Scientist: The target is the 3'(2'),5'-bisphosphate nucleotidase CysQ from Alphaproteobacteria: MGMMKDDAALLAFFEELAVAAGLEIMRYYEAGCEVEQKSDDTPVTAADRAAESIILDGFARAGLGTPCVSEEAASSGVIPACDAGGFLLVDPLDGTREFIARRPDFTVNIGLIRDGAPALGVVFAPARNLLYSGRPGVAYEVALVDGKMAERREIRVRSMRTPPAIVASRSHLTDETRAFINRHEGAETVSIGSSLKFCIIARGDADLYPRFGRTMQWDTAAGDAVLRAAGGRALTVEGEPLTYGPKGGGQGLDAFASPHFIAEGASA

The starting binder is a nanobody: EVQLVESGGGVVQPGGSLRLSCVASRIDVSRVWMAWYRQTPGNQRDWLATIIPSGGTFYADSVKGRFTVSRDNAKNTVYLQMNSLRPEDTALYYCRDVDNGYWGQGTLVTVSS

Modelled complex:
């Protein structure tokens, strides 16, 4: 209860949980390399569920009564009653393809929604030993050294370059994304997975992230919070800020779908 | 204060074309998100197209392939090229500075047989 009134304390708590969950994911990542030659879904599911348990148990032990929508629980039909006023969005392992392919881009995402907007966010990439976090007005990058968080470094978006640096896959792109990139002659493409795409913009290393495909609120909330805290924004193609909470009066997973969006740093 | 002035509306036959213009003052159209909307009586304004500072463009499904948004930075003007017009395109068309929330006064397009 008192922690919910102190954003710095609450953010530190989310950072600790994300680190704990990410270190557990790394146990599966290291062990699963040898086992996954025969089964590709089971080890990833175990890592997701183990990370989710750490985070949810952490909320419970702290007495955090805030409703939490997490990807794995939601996929099994467990979605608490929540509104846009205050709830948590968690993806315990964002970037399953990266995890399976042994690319280091997968993340733990913890986001807090207030009044339909992402107020606090943590994005932790355990294989990169990099954590990003944000609260109103300030965003951080934190390196992990020997499993421990080092000194926080404040980050901000940069003014957009001409041509801009666009976050997209290095491999085959969707036709819509390719068309977007092609309108930006000479644009550098920054290839990275998961919610790190928001964080690369937040730290001033890229300018645009177009997402023209289905994604879920637990995949965007934490990164969006970090990006807004760094002075950026994530907008629908109509130019409205992304909003969070169950949509269209829907039930189940569809209520938490995100629209197509563009994330951006500062204008030129 | 910001002013957005739309022009180019008029009466056109089905299948015809029109180009709408939106001349801005006291803002730089190349540094903000600019959009086109339309409105029929008794309804909310419907989003049609967006152009962003980088030059990226987006369209509502109802106009994709028929309408093109573009920008002339030297004239501080945004355009909407409307082709293959249909009677259901009849509406008041608005230009919007999305970042600052300003609207133009609108220009009427009537598509009649």
């Amino acid at each position: 209860m008192g922690m919910m009134k102190d954003d710095a304390a609450l953010l530190a708590f989310f950072e600790e949980l994300a680190v704990a969950a990410g270190l557990e994911i790394m146990r599966y990542y290291e062990a699963g390399c040898e086992v996954e030659q025969k089964s590709d879904d089971t080890p990833v599911t175990a890592a997701d569920r183990a990370a989710e348990s750490i985070i949810l148990d952490g909320f419970a032990r702290a007495g955090l009564g805030t409703p939490c929508v997490s990807e794995e629980a939601a996929s099994s039909g467990v979605i608490p009653a929540c509104d846009a006023g205050g709830f948590l969005l968690v993806d315990p392992l964002d970037g399953t393809r990266e995890f399976i392919a042994r690319r280091p881009d997968f993340t733990v995402n913890i986001g807090l929604i207030r009044d339909g907007a992402p107020a606090l966010g943590v994005v932790f990439a355990p294989a990169r030993n990099l954590l990003y976090s944000g609260r109103p007005g300030v965003a951080y990058e934190v390196a992990l050294v020997d499993g421990k968080m080092a000194e926080r470094r404040e980050i901000r978006v940069r003014s957009m370059r001409t041509p801009p640096a666009i976050v997209a896959s290095r491999s085959h792109l969707t036709d819509e994304t390719r068309a977007f990139i092609n309108r930006h002659e000479g644009a550098e493409t920054v290839s990275i997975g998961s919610s790190l795409k928001f964080c690369i913009i937040a730290r001033g290393d890229a300018d645009l992230y177009p997402r023209f495909g289905r994604t879920m609120q637990w995949d965007t909330a934490a990164g969006d919070a970090v990006l807004r805290a760094a002075g950026g924004r994530a907008l629908t193609v109509e130019g409205e800020p992304l909003t969070y909470g169950p949509k269209g009066g829907g039930q189940g997973l569809d209520a938490f779908a995100s629209p197509h969006f563009i994330a951006e740093g500062a204008s030129a | 204060e910001v002013q957005l002035v739309e022009s180019g509306g008029g009466v056109v036959q089905p299948g015809g074309s029109l180009r709408l213009s939106c001349v801005a003052s006291r803002i730089d159209v190349s540094r903000v998100w600019m959009a086109w909307y339309r409105q029929t009586p008794g309804n909310q304004r419907d989003w049609l197209a967006t152009i962003i500072p980088s030059g990226g463009t987006f369209y509502a499904d109802s106009v994709k392939g028929r309408f093109t948004v573009s920008r002339d930075n030297a004239k501080n003007t945004v355009y909407l090229q409307m082709n293959s017009l249909r009677p259901e395109d009849t509406a008041l068309y608005y230009c919007r500075d999305v970042d600052n929330g300003y609207w133009g006064q609108g220009t009427l397009v009537t598509v009649s047989s």

How does it sit?

Colleague: Every structure and outcome here is predicted from modelled complexes, not measured. Numbering is sequential along each chain. In CDR1, W33 lies against target L235, V237, G239 and I262 and hydrogen-bonds to E264. CDR2 meets the target helix carrying F180 and R183, while framework W47 rests on target V237 and E238. In CDR3, R96 and D99 form salt bridges with target E240 and R233.

Scientist: Binder R31 hydrogen-bonds to the backbone of target A268, and P53, in CDR2, has no steady contact. What happens to binding in the R31N/P53V variant?

Colleague: It likely goes up, making this the parent, the design that further mutations build on. The N31 backbone bonds to target S267, and V53 meets target M160 and S267. Covering the greasy methionine may help, though neither mutation is tested alone.

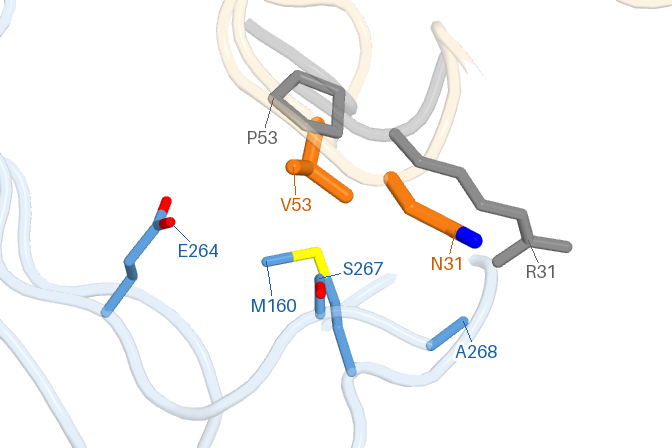
R31N/P53V, with old side chains gray, new ones orange, and target M160, E264, S267 and A268 blue. Throughout, dashed lines are the polar contacts of just the one model drawn; some don't hold up in repeat predictions, and the text doesn't count them.

Scientist: In this parent, CDR2's G55 has no steady contact. Is the G55I variant a stronger binder or a weaker one?

Colleague: A far weaker one, by prediction, with no reliable placement on the target. The loop may need glycine's flexibility or small size.

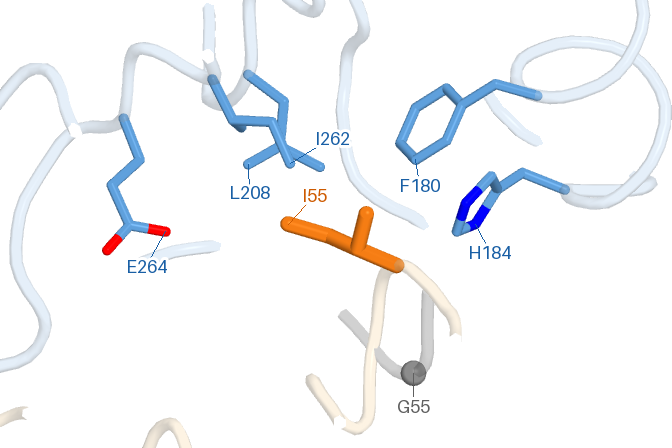
G55I beside target F180, H184, L208, I262 and E264.

Scientist: Nearby, binder I52 rests on target F180, and binder G56 grazes target F180 and H184. Gain, loss or no change from I52L/G56V?

Colleague: A predicted loss. L52 touches target F180 and I262, and V56 meets target F180 and R183. The added contacts don't explain the decline.

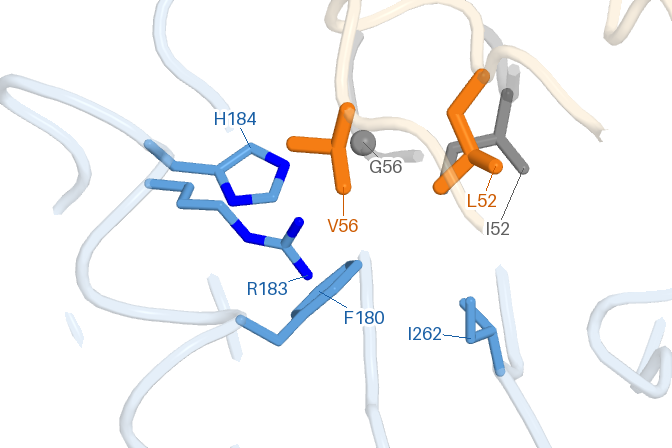
I52L/G56V with target F180, R183, H184 and I262.

Scientist: The parent keeps G56, and N31 with its backbone bond to target S267. How's binding affected by N31R/G56V?

Colleague: Positively, in the model, and both mutations carry forward. The restored R31 only brushes target S267 and A268, while V56 again lies against target F180 and R183. Valine plausibly adds nonpolar cover over the helix, which would point to I52L as the previous trial's problem, but its effect isn't isolated.

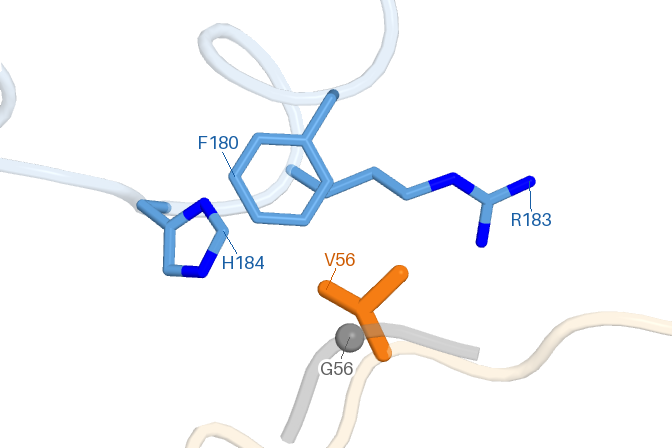
G56V against target F180, R183 and H184.

Scientist: CDR2's F58 nestles among target F180, F212, V237 and I262, and CDR3's V98 touches target G239. What happens to binding with F58V/V98N?

Colleague: It likely drops sharply, and no dependable pose emerges. Shrinking one hydrophobic side chain and making another polar may remove too much packing.

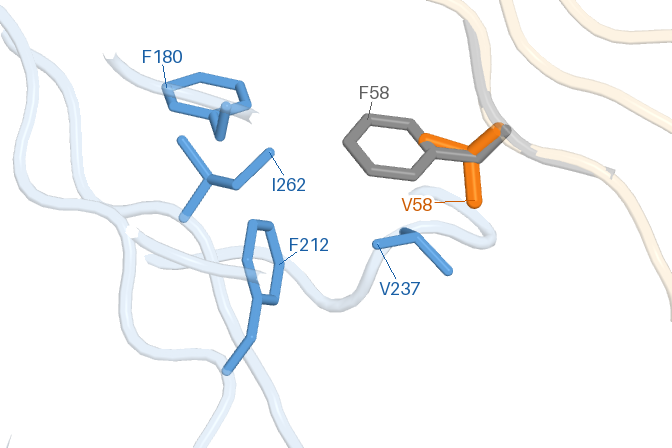
F58V laid onto the parent's pose, with target F180, F212, V237 and I262.

Scientist: F58V/R96Y changes that same ring and the arginine paired with target E240. Stronger than the parent, or weaker?

Colleague: Weaker, as computed. V58 reaches only target V237, Y96 has no steady partner, and binder V53 leaves target M160. A new salt bridge from binder K64 to target E176 apparently cannot compensate.

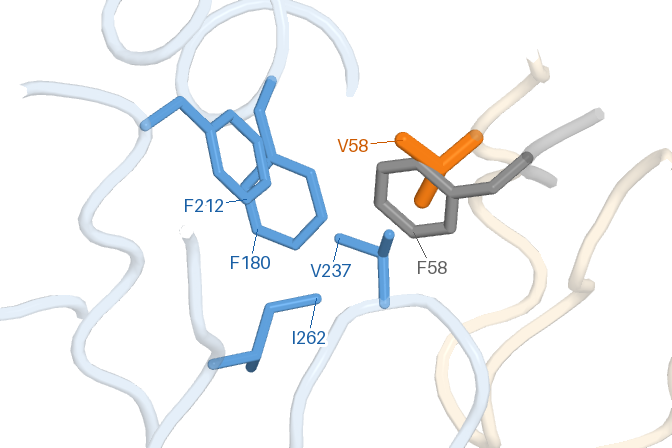
F58V near target F180, F212, V237 and I262.

Scientist: Binder I52 still contacts target F180, and binder D99 pairs with target R233. Gain, loss or no change from I52L/D99E?

Colleague: A large predicted loss, with no trustworthy pose. Both swaps are conservative, so branching at 52 or the acid's reach at 99 may matter.

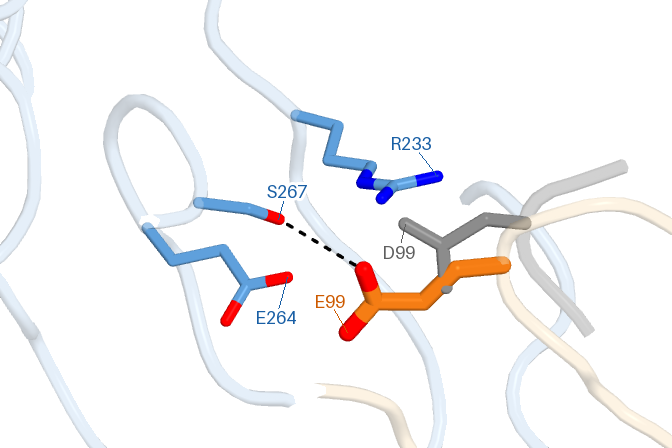
D99E with target R233, E264 and S267.

Scientist: In CDR2, T50 hydrogen-bonds to the backbone of target V237, and V53 leans on target M160. How's binding affected by T50Y/V53W?

Colleague: Very negatively, the prediction says, and the binder's placement is uncertain. Bulky rings may not fit where these small residues sit.

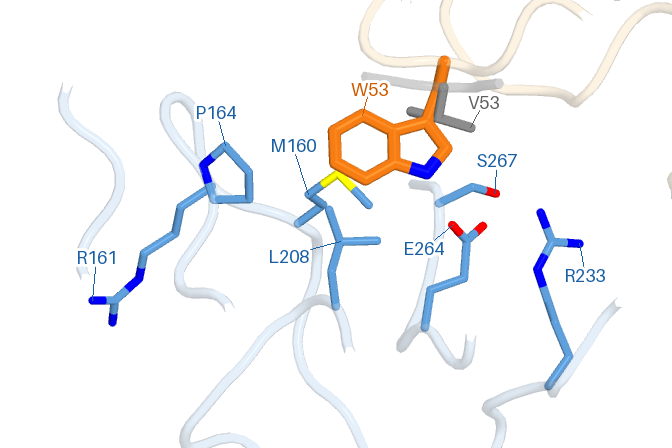
V53W laid onto the parent's pose, near target M160, P164, L208 and S267.

Scientist: CDR2's S54 hydrogen-bonds to target H184. What happens to binding in the S54T variant?

Colleague: It likely goes up, and this becomes the parent. T54 keeps the bond and also presses against target M160 and H184. Threonine retains the hydroxyl and adds a methyl group, which probably supplies the extra packing.

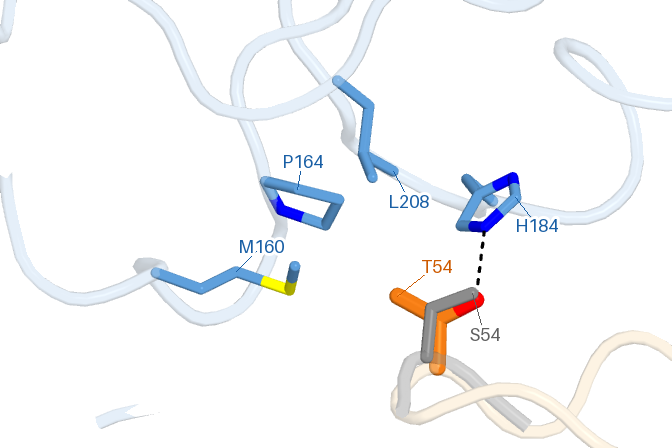
S54T among target M160, P164, H184 and L208.

Scientist: T50L/R96K alters the binder's links to the target's V237 backbone and E240. A stronger binder or a weaker one?

Colleague: It is expected to be much weaker. L50 touches target V237 without the hydrogen bond, K96 scarcely reaches target E240, and binder W33 loses target V237. Leucine has no hydroxyl and lysine is shorter than arginine, so either polar link could account for it.

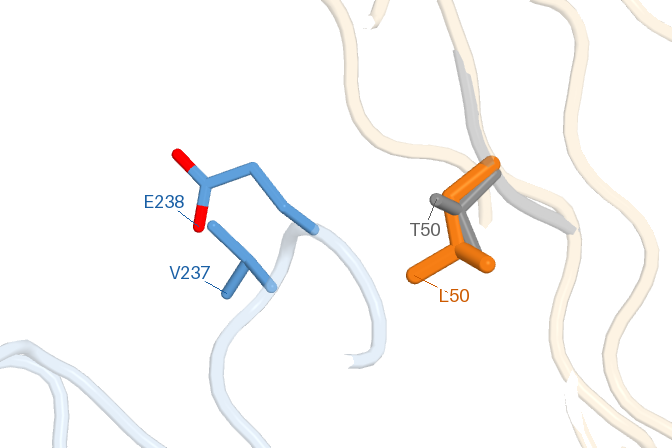
T50L beside target V237 and E238.

Scientist: Binder R31 now bonds through its backbone to target S267 and rests on A268, while binder V56 covers target F180, R183 and H184. Gain, loss or no change from R31T/V56W?

Colleague: A large computed loss. T31 just skims target S267. W56 meets target A179, F180 and R183, but binder F58 loses target F180, suggesting that the big ring disturbs neighbouring packing.

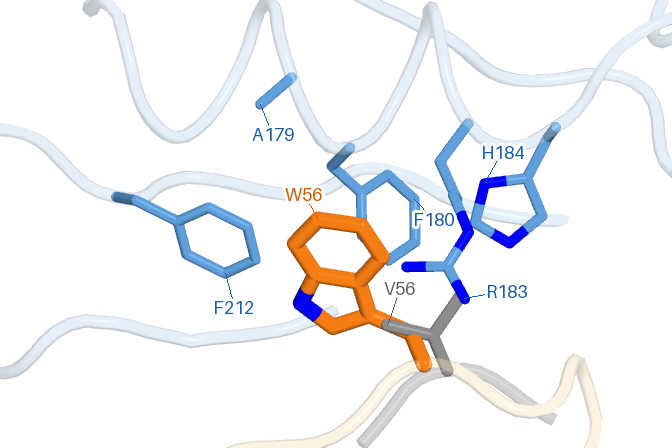
V56W with target A179, F180, R183, H184 and F212.

Scientist: T54I/V56T replaces the threonine touching target M160 and H184, and that same valine over the helix. How's binding affected?

Colleague: Negatively, in the model. I54 contacts target M160, F180, H184 and L208 but loses its hydrogen bond. T56 bonds to target H184 instead and keeps F180, though not R183. The site seems to prefer the hydroxyl at binder position 54 and the nonpolar group at 56.

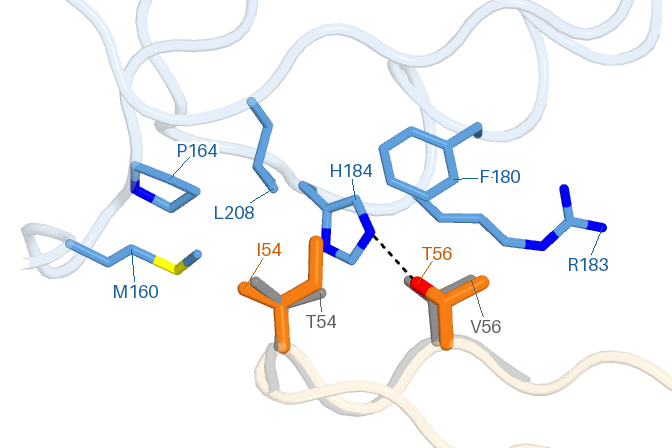
T54I/V56T amid target M160, F180, R183, H184 and L208.

Scientist: Binder F58 still sits in its hydrophobic cluster, and binder R96 pairs with target E240. What happens to binding with F58L/R96Y?

Colleague: It likely goes down. L58 keeps target F180, F212 and V237 but misses I262, Y96 makes no lasting contact, and binder W33 loses target V237. Thinner packing and the missing salt bridge could both contribute.

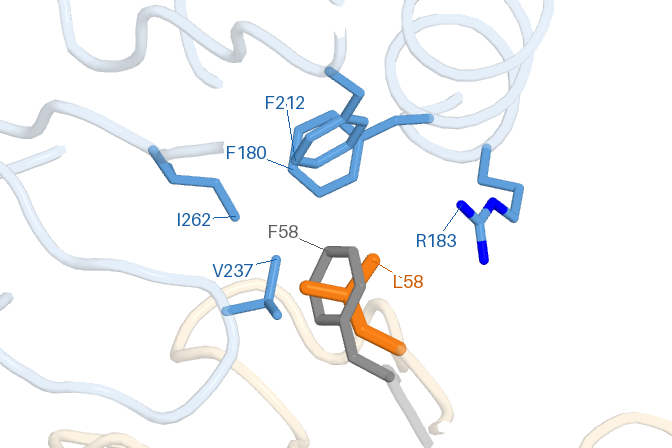
F58L with target F180, R183, F212, V237 and I262.

Scientist: Binder W33 spans target L235, V237, G239 and I262 and bonds to E264, while binder T54 meets target M160 and H184. Is W33N/T54S stronger or weaker than the parent?

Colleague: Far weaker, by prediction, with no reliable pose. Serine undoes an earlier gain, and asparagine probably cannot replace tryptophan's broad surface.

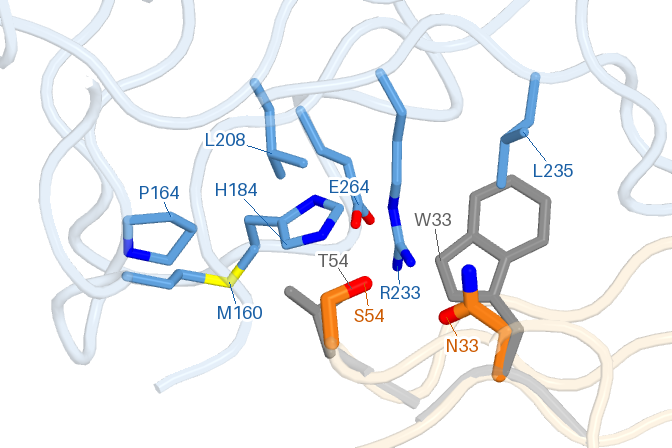
W33N/T54S laid onto the parent's pose, near target M160, H184, L235 and E264.

Scientist: W33Y/I52V changes that tryptophan and the isoleucine against target F180. Gain, loss or no change?

Colleague: A large predicted loss, again without a convincing placement. Tyrosine may not reproduce the indole's shape and bond to target E264, or valine may fall short of target F180.

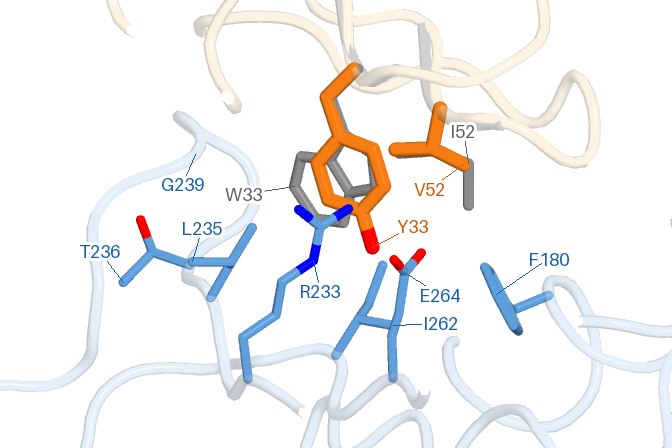
W33Y/I52V laid onto the parent's pose, near target F180, L235, G239, I262 and E264.

Scientist: Which design comes out best?

Colleague: The one carrying P53V/S54T/G56V, with R31 restored. It is predicted to bind far better than the start, through a confidently modelled interface: EVQLVESGGGVVQPGGSLRLSCVASRIDVSRVWMAWYRQTPGNQRDWLATIIVTGVTFYADSVKGRFTVSRDNAKNTVYLQMNSLRPEDTALYYCRDVDNGYWGQGTLVTVSS

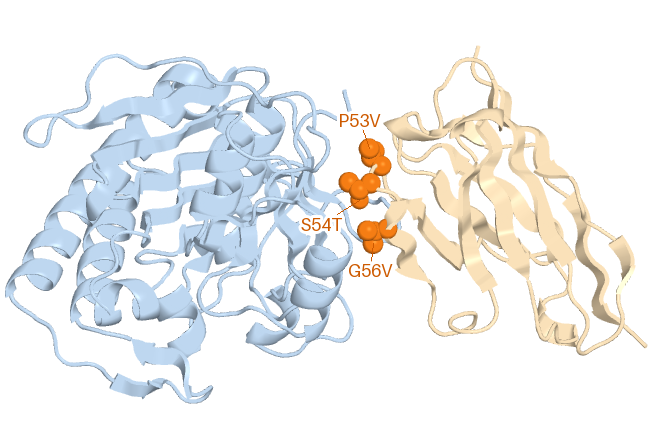
The final complex, with the target pale blue, the binder pale orange, and the P53V/S54T/G56V side chains as orange spheres.

Scientist: What does this target want from a binder?

Colleague: The predictions favor an aromatic core: W33 across target L235 and I262, bonded to E264, and binder F58 among target F180, F212, V237 and I262. Beside it, they favor compact, branched CDR2 residues: I52 and V56 against target F180, valine at 53, and T54 offering both packing and a hydroxyl to target H184.

They also favor keeping the polar links, from binder T50 and Y37 to the backbones of target V237 and E238, and from binder R96 and D99 to target E240 and R233.

They argue against isoleucine in place of G55, large rings at binder positions 50, 53 or 56, smaller residues at 33 or 58, and even conservative swaps at 52, 96 or 99. Apart from G55I, those warnings come from paired mutations, so each position's share remains uncertain.